The starting design is a 91-residue minibinder that lays its third helix across an S1 motif domain-containing protein from an Acidobacteriota bacterium. Nothing here has been made or tested; every structure and binding effect is computed.

Target: MEWKKVKFMQDRVGEDFDGLIVSVTKFGLFVELTDLFVEGLVPLGTLTDDRYTYHENTRQIIGQRSRKTYSLGQRVRVIVDRIDPVEKKIQFALLEEEERSTLRAKKKK

Starting binder: SDEEYREAFREKAEELERIRESAAREVEAASPAARADLQDEYEDFQENARNMLAEIRGERNPRVALVLLLRAARNYEDERDEIIERLRALD

Structure prediction before any mutation:
């Protein structure tokens, strides 16, 4: 099952999907895609819009300047970044409205 | 298309370089006292920006690379503006 999902996602690198934060750790956000039941990691280092730290007591990732907070159960949009077929791991990047607006404008032209 | 994302990435990266260079000129033109107060913070800002850009340029998927750069650009621009505001307040 996990192997089949990894294979399916190999053709979808660069595509974006709706997901749900299912775990928050010091490594980043584990996100499950709502329609595909595929899980992957948004690494902490890919949250480049602030300096984010993991807060163990609350199990949240919080931006130091913006106070932007990521928690279990939040709905997010992610883009498929890469897939490690050997370790069967999927990496996502977070895609927010500001980036989506810019990407839509480029697609138009 | 991948080519359009790569072009947008290049344009945005060039914009961030121009902002970094402009900030450098403002810091160099400031009074010695103001510059000394902010020197360590400004140098950290410059180093972090270069390292972030280098890591983002290593991203092979051009759509993902652009997303990471756009996110980084918001933080970069805010930090630059904060540094310049503090610099001007010291004068």
């Amino acid at each position: 099952m996990e192997w089949k999902k990894v294979k399916f996602m190999q053709d979808r690198v660069g595509e974006d999907f709706d997901g749900l934060i299912v775990s928050v750790t010091k490594f980043g956000l584990f996100v499950e895609l709502t329609d595909l039941f595929v899980e992957g990691l948004v690494p902490l280092g890919t949250l480049t819009d602030d300096r984010y730290t993991y807060h163990e007591n609350t199990r949240q990732i919080i931006g130091q300047r913006s106070r932007k907070t990521y928690s279990l159960g939040q709905r997010v949009r992610v883009i498929v970044d890469r897939i490690d077929p050997v370790e069967k791991k999927i990496q996502f990047a977070l895609l927010e409205e500001e980036e989506r607006s810019t990407l839509r404008a480029k697609k138009k032209k | 298309s991948d080519e359009e994302y790569r072009e947008a990435f290049r344009e945005k990266a060039e914009e961030l370089e121009r902002i970094r260079e402009s900030a450098a000129r403002e810091v160099e033109a400031a009074s010695p006292a103001a510059r000394a107060d902010l020197q360590d913070e400004y140098e950290d800002f410059q180093e972090n920006a270069r390292n972030m850009l280098a890591e983002i340029r290593g991203e092979r998927n051009p759509r993902v690379a652009l997303v990471l750069l756009l996110r980084a650009a918001r933080n970069y621009e805010d930090e630059r503006d904060e540094i310049i505001e503090r610099l001007r307040a010291l004068d």

On that helix, binder V64, L66 and V67 meet a hydrophobic patch formed by target I79, L95 and L103. Further along, binder R71 and R74 form salt bridges with target D49, E96 and E99, while the backbone at binder L68 and A72 hydrogen-bonds to target T48. Each step is compared with the reference, the best design so far.

What does L66->P do in the binder's third helix?

Result: Predicted binding is much weaker. Leucine rests against target L103, whereas proline makes no lasting contact, and binder Y5 and R63 lose L103 too. Proline lacks the backbone NH that a helix uses for hydrogen bonding, so it may also distort this stretch.

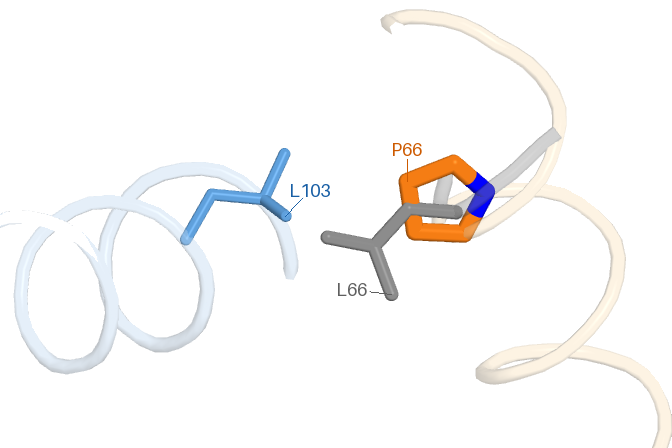
L66->P beside target L103, with the old side chain gray, the new one orange and target residues blue. The close-ups each come from a single predicted structure, whose polar contacts are dashed; the description keeps to bonds found in a majority of the models.

What happens with E59->A, in the loop before that helix?

Result: The change is predicted to be harmless. Glutamate sits near the similarly charged target D81, which alanine only grazes. Removing the like charge brings no clear gain, so any repulsion is probably mild.

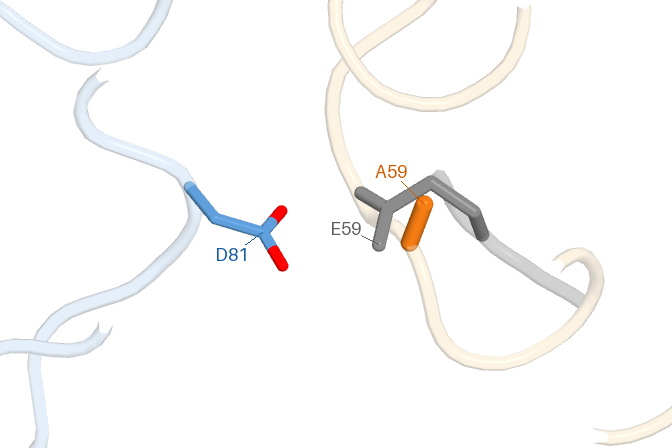
E59->A beside target D81.

How does R63->H fare at the start of the third helix?

Result: Predicted affinity holds about level. Arginine bridges to target D16, hydrogen-bonds to the G14 backbone and touches I79 and L103. Histidine only leans on G14, but binder N61 gains a hydrogen bond to the target D81 backbone, which may compensate.

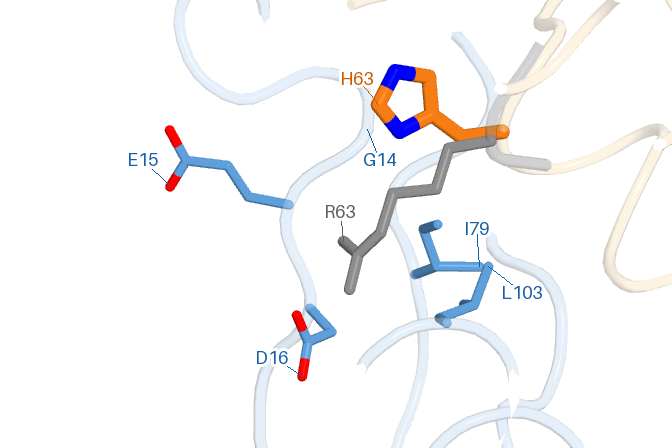
R63->H among target G14, E15, D16, I79 and L103.

What about Y5->K in the first helix, with A72->G and N75->E in the third?

Result: The variant comes out far behind in the prediction and has no reliable placement on the target. Previously, Y5 touched target L103, A72 bonded to T48, and N75 met D49 and R65. Glycine could loosen the helix and glutamate could repel D49, but the effects cannot be separated.

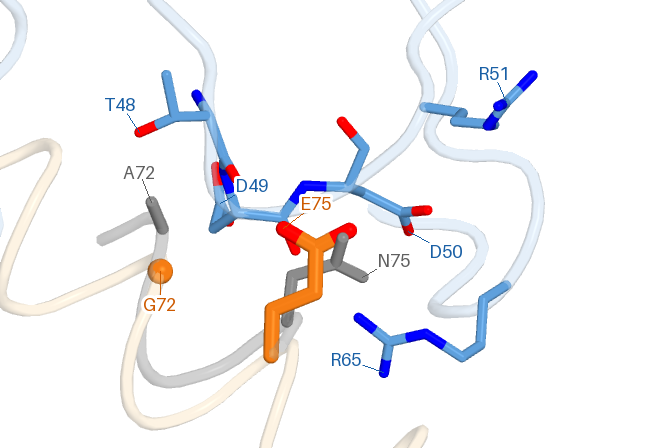
N75->E and A72->G, overlaid on the earlier design's pose, near target T48, D49, D50, R51 and R65.

What does lengthening an acid in the third helix, D78->E, do?

Result: Predicted binding is essentially unchanged. Aspartate forms a salt bridge with target R65, while glutamate stays against R65 without one. That particular bridge seems dispensable.

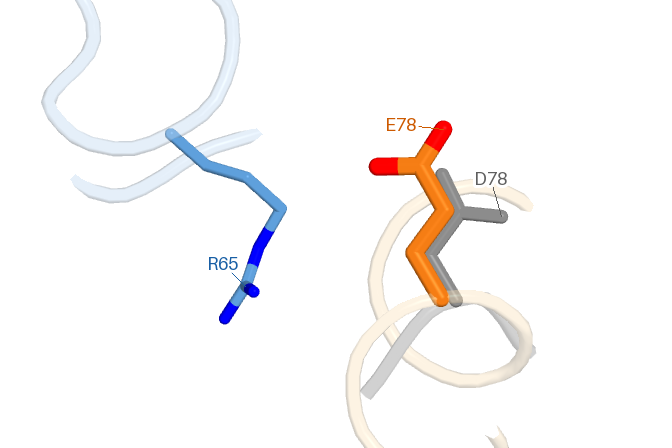
D78->E beside target R65.

How does N75->G fare on its own?

Result: Predicted affinity rises, and this becomes the reference. Asparagine touches target D49 and hydrogen-bonds to R65; glycine hardly reaches either. Meanwhile binder R71 gains a hydrogen bond to target Y70 and leaves L94. Removing the side chain may let the helix settle differently.

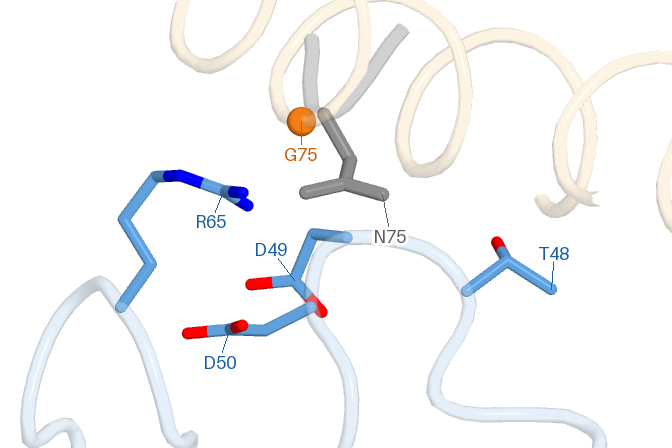
N75->G near target T48, D49, D50 and R65.

What follows from K12->G in the first helix, plus R71->Q and E79->L in the third?

Result: Together they are predicted to be very harmful. Position 12 has no stable target contact either way. Glutamine at 71 touches target E99 and bonds to the L94 backbone, but gives up arginine's salt bridges to D49, E96 and E99. Leucine at 79 stays against target R65 but loses the bridge to R51. Lost charge pairing is a plausible cause, though no single change is isolated.

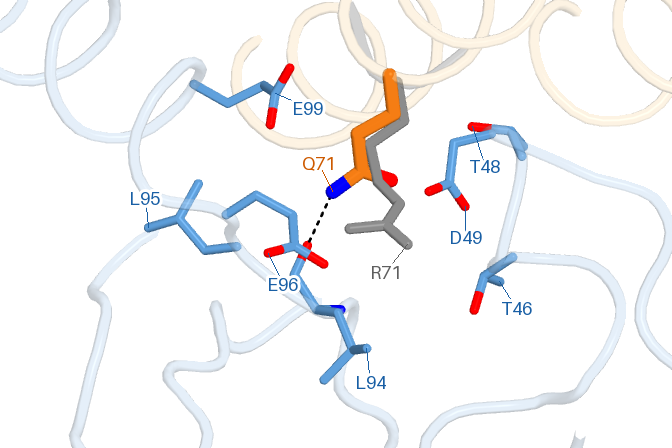
R71->Q among target T46, T48, D49, L94, L95, E96 and E99.

How does V67->M sit in the hydrophobic patch?

Result: Predicted affinity falls sharply. Valine nestles against target I79, L95 and E99. Methionine keeps E99 but trades the others for A93, L94 and L103, and binder R71 loses its close fit against E99. The site appears to prefer a compact, branched side chain.

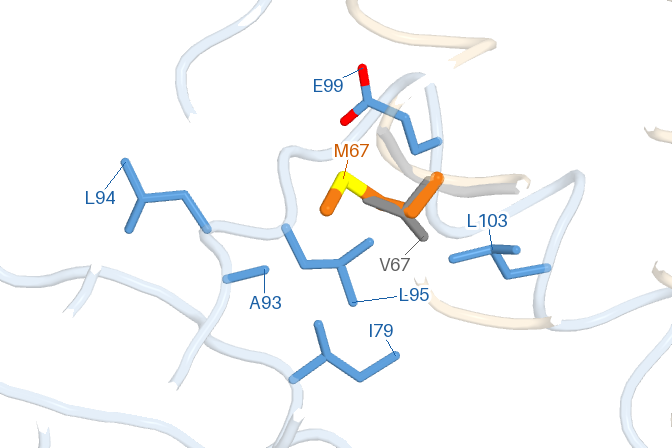
V67->M among target I79, A93, L94, L95, E99 and L103.

What comes of D37->A and N48->H in the second helix, with L66->Y in the third?

Result: This variant comes out ahead in the prediction, and the reference takes on all three changes. Position 37 stays off the target. Histidine at 48 lies against target R51, which asparagine only brushed, and tyrosine at 66 keeps target L103 while extending to K106. Binder D44 also gains a salt bridge to R51, and binder I56 reaches target T48. The broader contact may explain the gain, but the credit is shared.

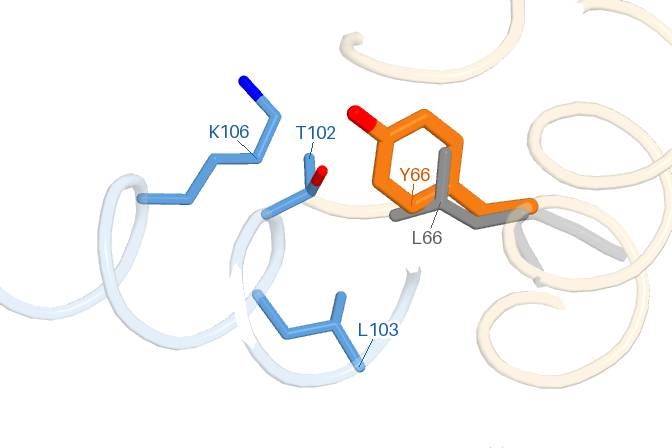
L66->Y near target T102, L103 and K106.

What does A72->E do in the middle of the third helix?

Result: Predicted binding is far weaker, and no convincing bound arrangement emerges. Alanine sits against target T48 and hydrogen-bonds to it through the backbone. Glutamate probably crowds this spot, while also bringing negative charge near target D49.

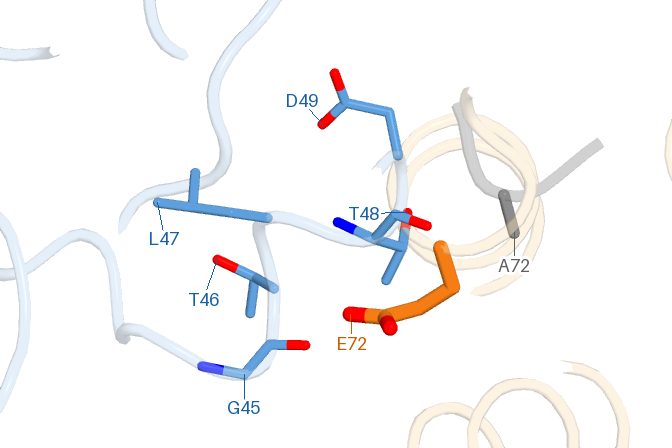
A72->E, overlaid on the earlier design's pose, near target G45, T46, L47, T48 and D49.

What about Y76->A, one turn further along?

Result: The change is predicted to be helpful and joins the reference. Neither residue holds a contact with the target, and binder A72 loses its snug contact with target T48 while keeping the hydrogen bond. The contacts do not explain the gain.

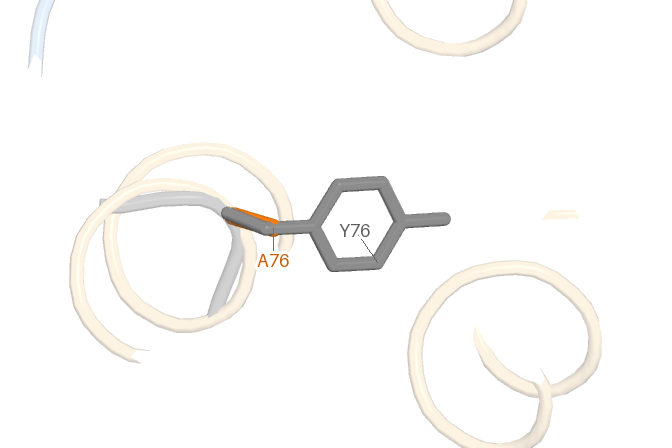
Y76->A, with no target residue close enough to be drawn.

How does E79->F fare toward the end of the binder's third helix?

Result: Predicted affinity falls. Glutamate forms salt bridges with target R51 and R65. Phenylalanine still lies against R65 but has no charge to pair with either arginine, which likely accounts for the loss.

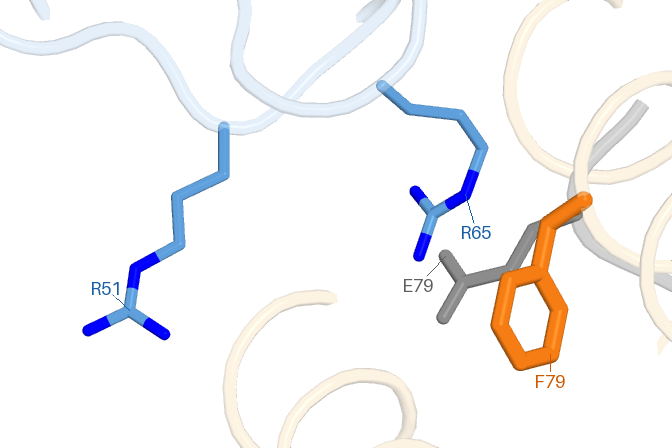
E79->F near target R51 and R65.

What happens with an aromatic ring at binder position 72, A72->Y?

Result: It comes out behind in the prediction. Tyrosine keeps the backbone hydrogen bond to target T48 and presses against that residue, but binder R71 loses its own contact there. The bulk may displace this neighbor.

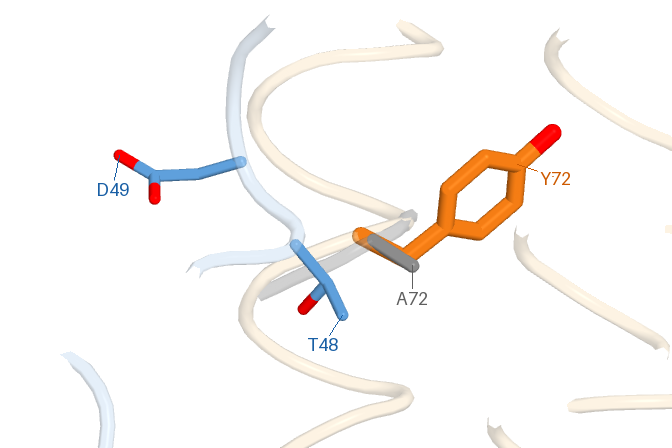
A72->Y near target T48 and D49.

What does V64->L do early in the third helix?

Result: Predicted binding is weaker. Valine touches both target I79 and D81, while leucine retains only D81. Despite being larger, leucine seems less well shaped to meet I79.

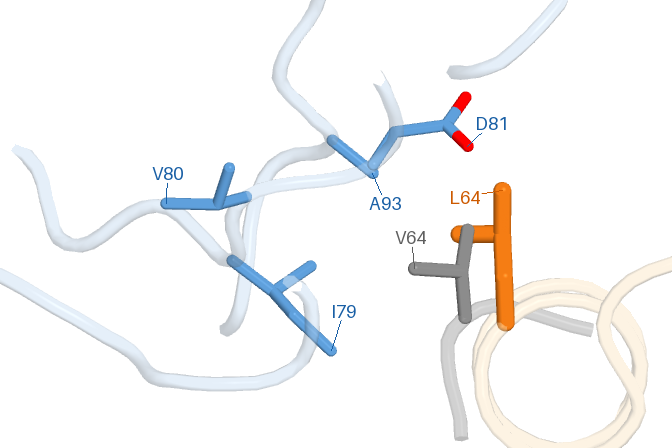
V64->L among target I79, V80, D81 and A93.

And a smaller side chain there, V64->A?

Result: This is predicted to be strongly harmful. Alanine also keeps target D81 and loses I79, and further along, binder E82 loses its salt bridge to target R65. New target contacts from binder N61 do not make up for it. Both substitutions suggest that valine's fit against I79 matters.

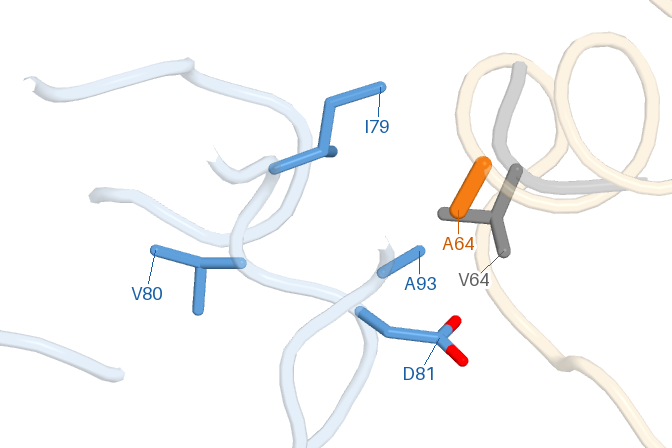
V64->A among target I79, V80, D81 and A93.

How does a modest enlargement, A72->V, fare?

Result: Predicted affinity drops. Valine touches target T48, but alanine's backbone hydrogen bond to it disappears. Every larger residue tried here falls behind, which suggests that room is limited.

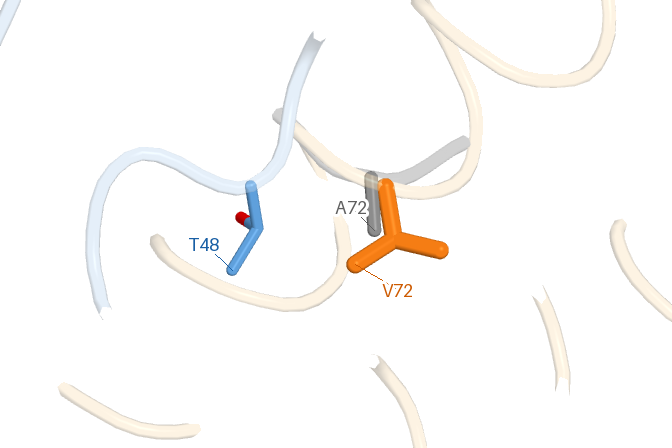
A72->V beside target T48.

What does A8->D do in the first helix?

Result: The change is predicted to be neutral, and the reference stays. Alanine only skims target K106, whereas aspartate rests against it and forms a salt bridge. Such a pair at the rim may add little because water competes for both charges.

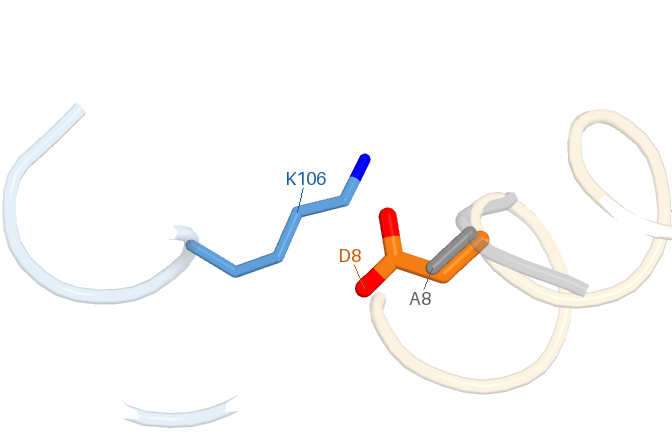
A8->D beside target K106.

The best design overall carries D37->A, N48->H, L66->Y, N75->G and Y76->A. It comes out far ahead of the start in the prediction, with a confidently modelled interface.

Final binder: SDEEYREAFREKAEELERIRESAAREVEAASPAARAALQDEYEDFQEHARNMLAEIRGERNPRVAYVLLLRAARGAEDERDEIIERLRALD

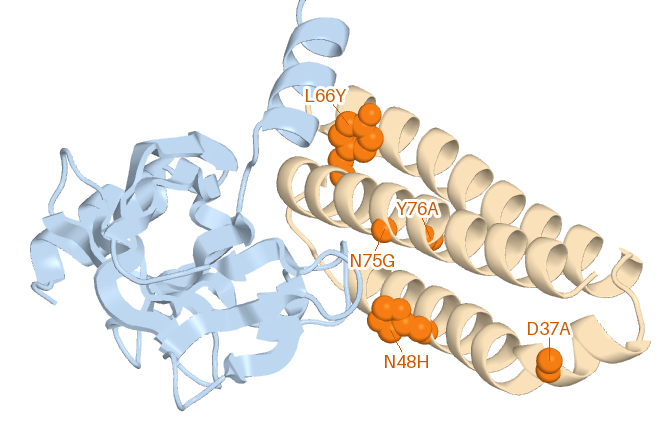
The final complex, with the target pale blue, the binder pale orange and side chains that differ from the start as orange spheres.

For this target, the predictions favor a helix with compact valines at binder positions 64 and 67, fitted against the patch around target I79 and L95. Position 66 suits a large hydrophobic side chain facing target L103, either leucine or the tyrosine that arrived with other changes. Alanine at 72 suits the close approach to target T48, glycine is preferred to asparagine at 75, and alanine to tyrosine at 76.

They also favor complementary charges. Binder E79 pairs with target R51 and R65, supported by binder D44 and E82. Binder R71 and R74 face the target's acidic cluster of D49, E96 and E99, although neither is changed on its own. Binder positions 8, 59, 63 and 78 tolerate the substitutions tried.

The changes the predictions disfavor are proline at 66, resizing the valines at 64 or 67, bulk or negative charge at 72, and replacing the acid at 79 with a hydrophobic side chain.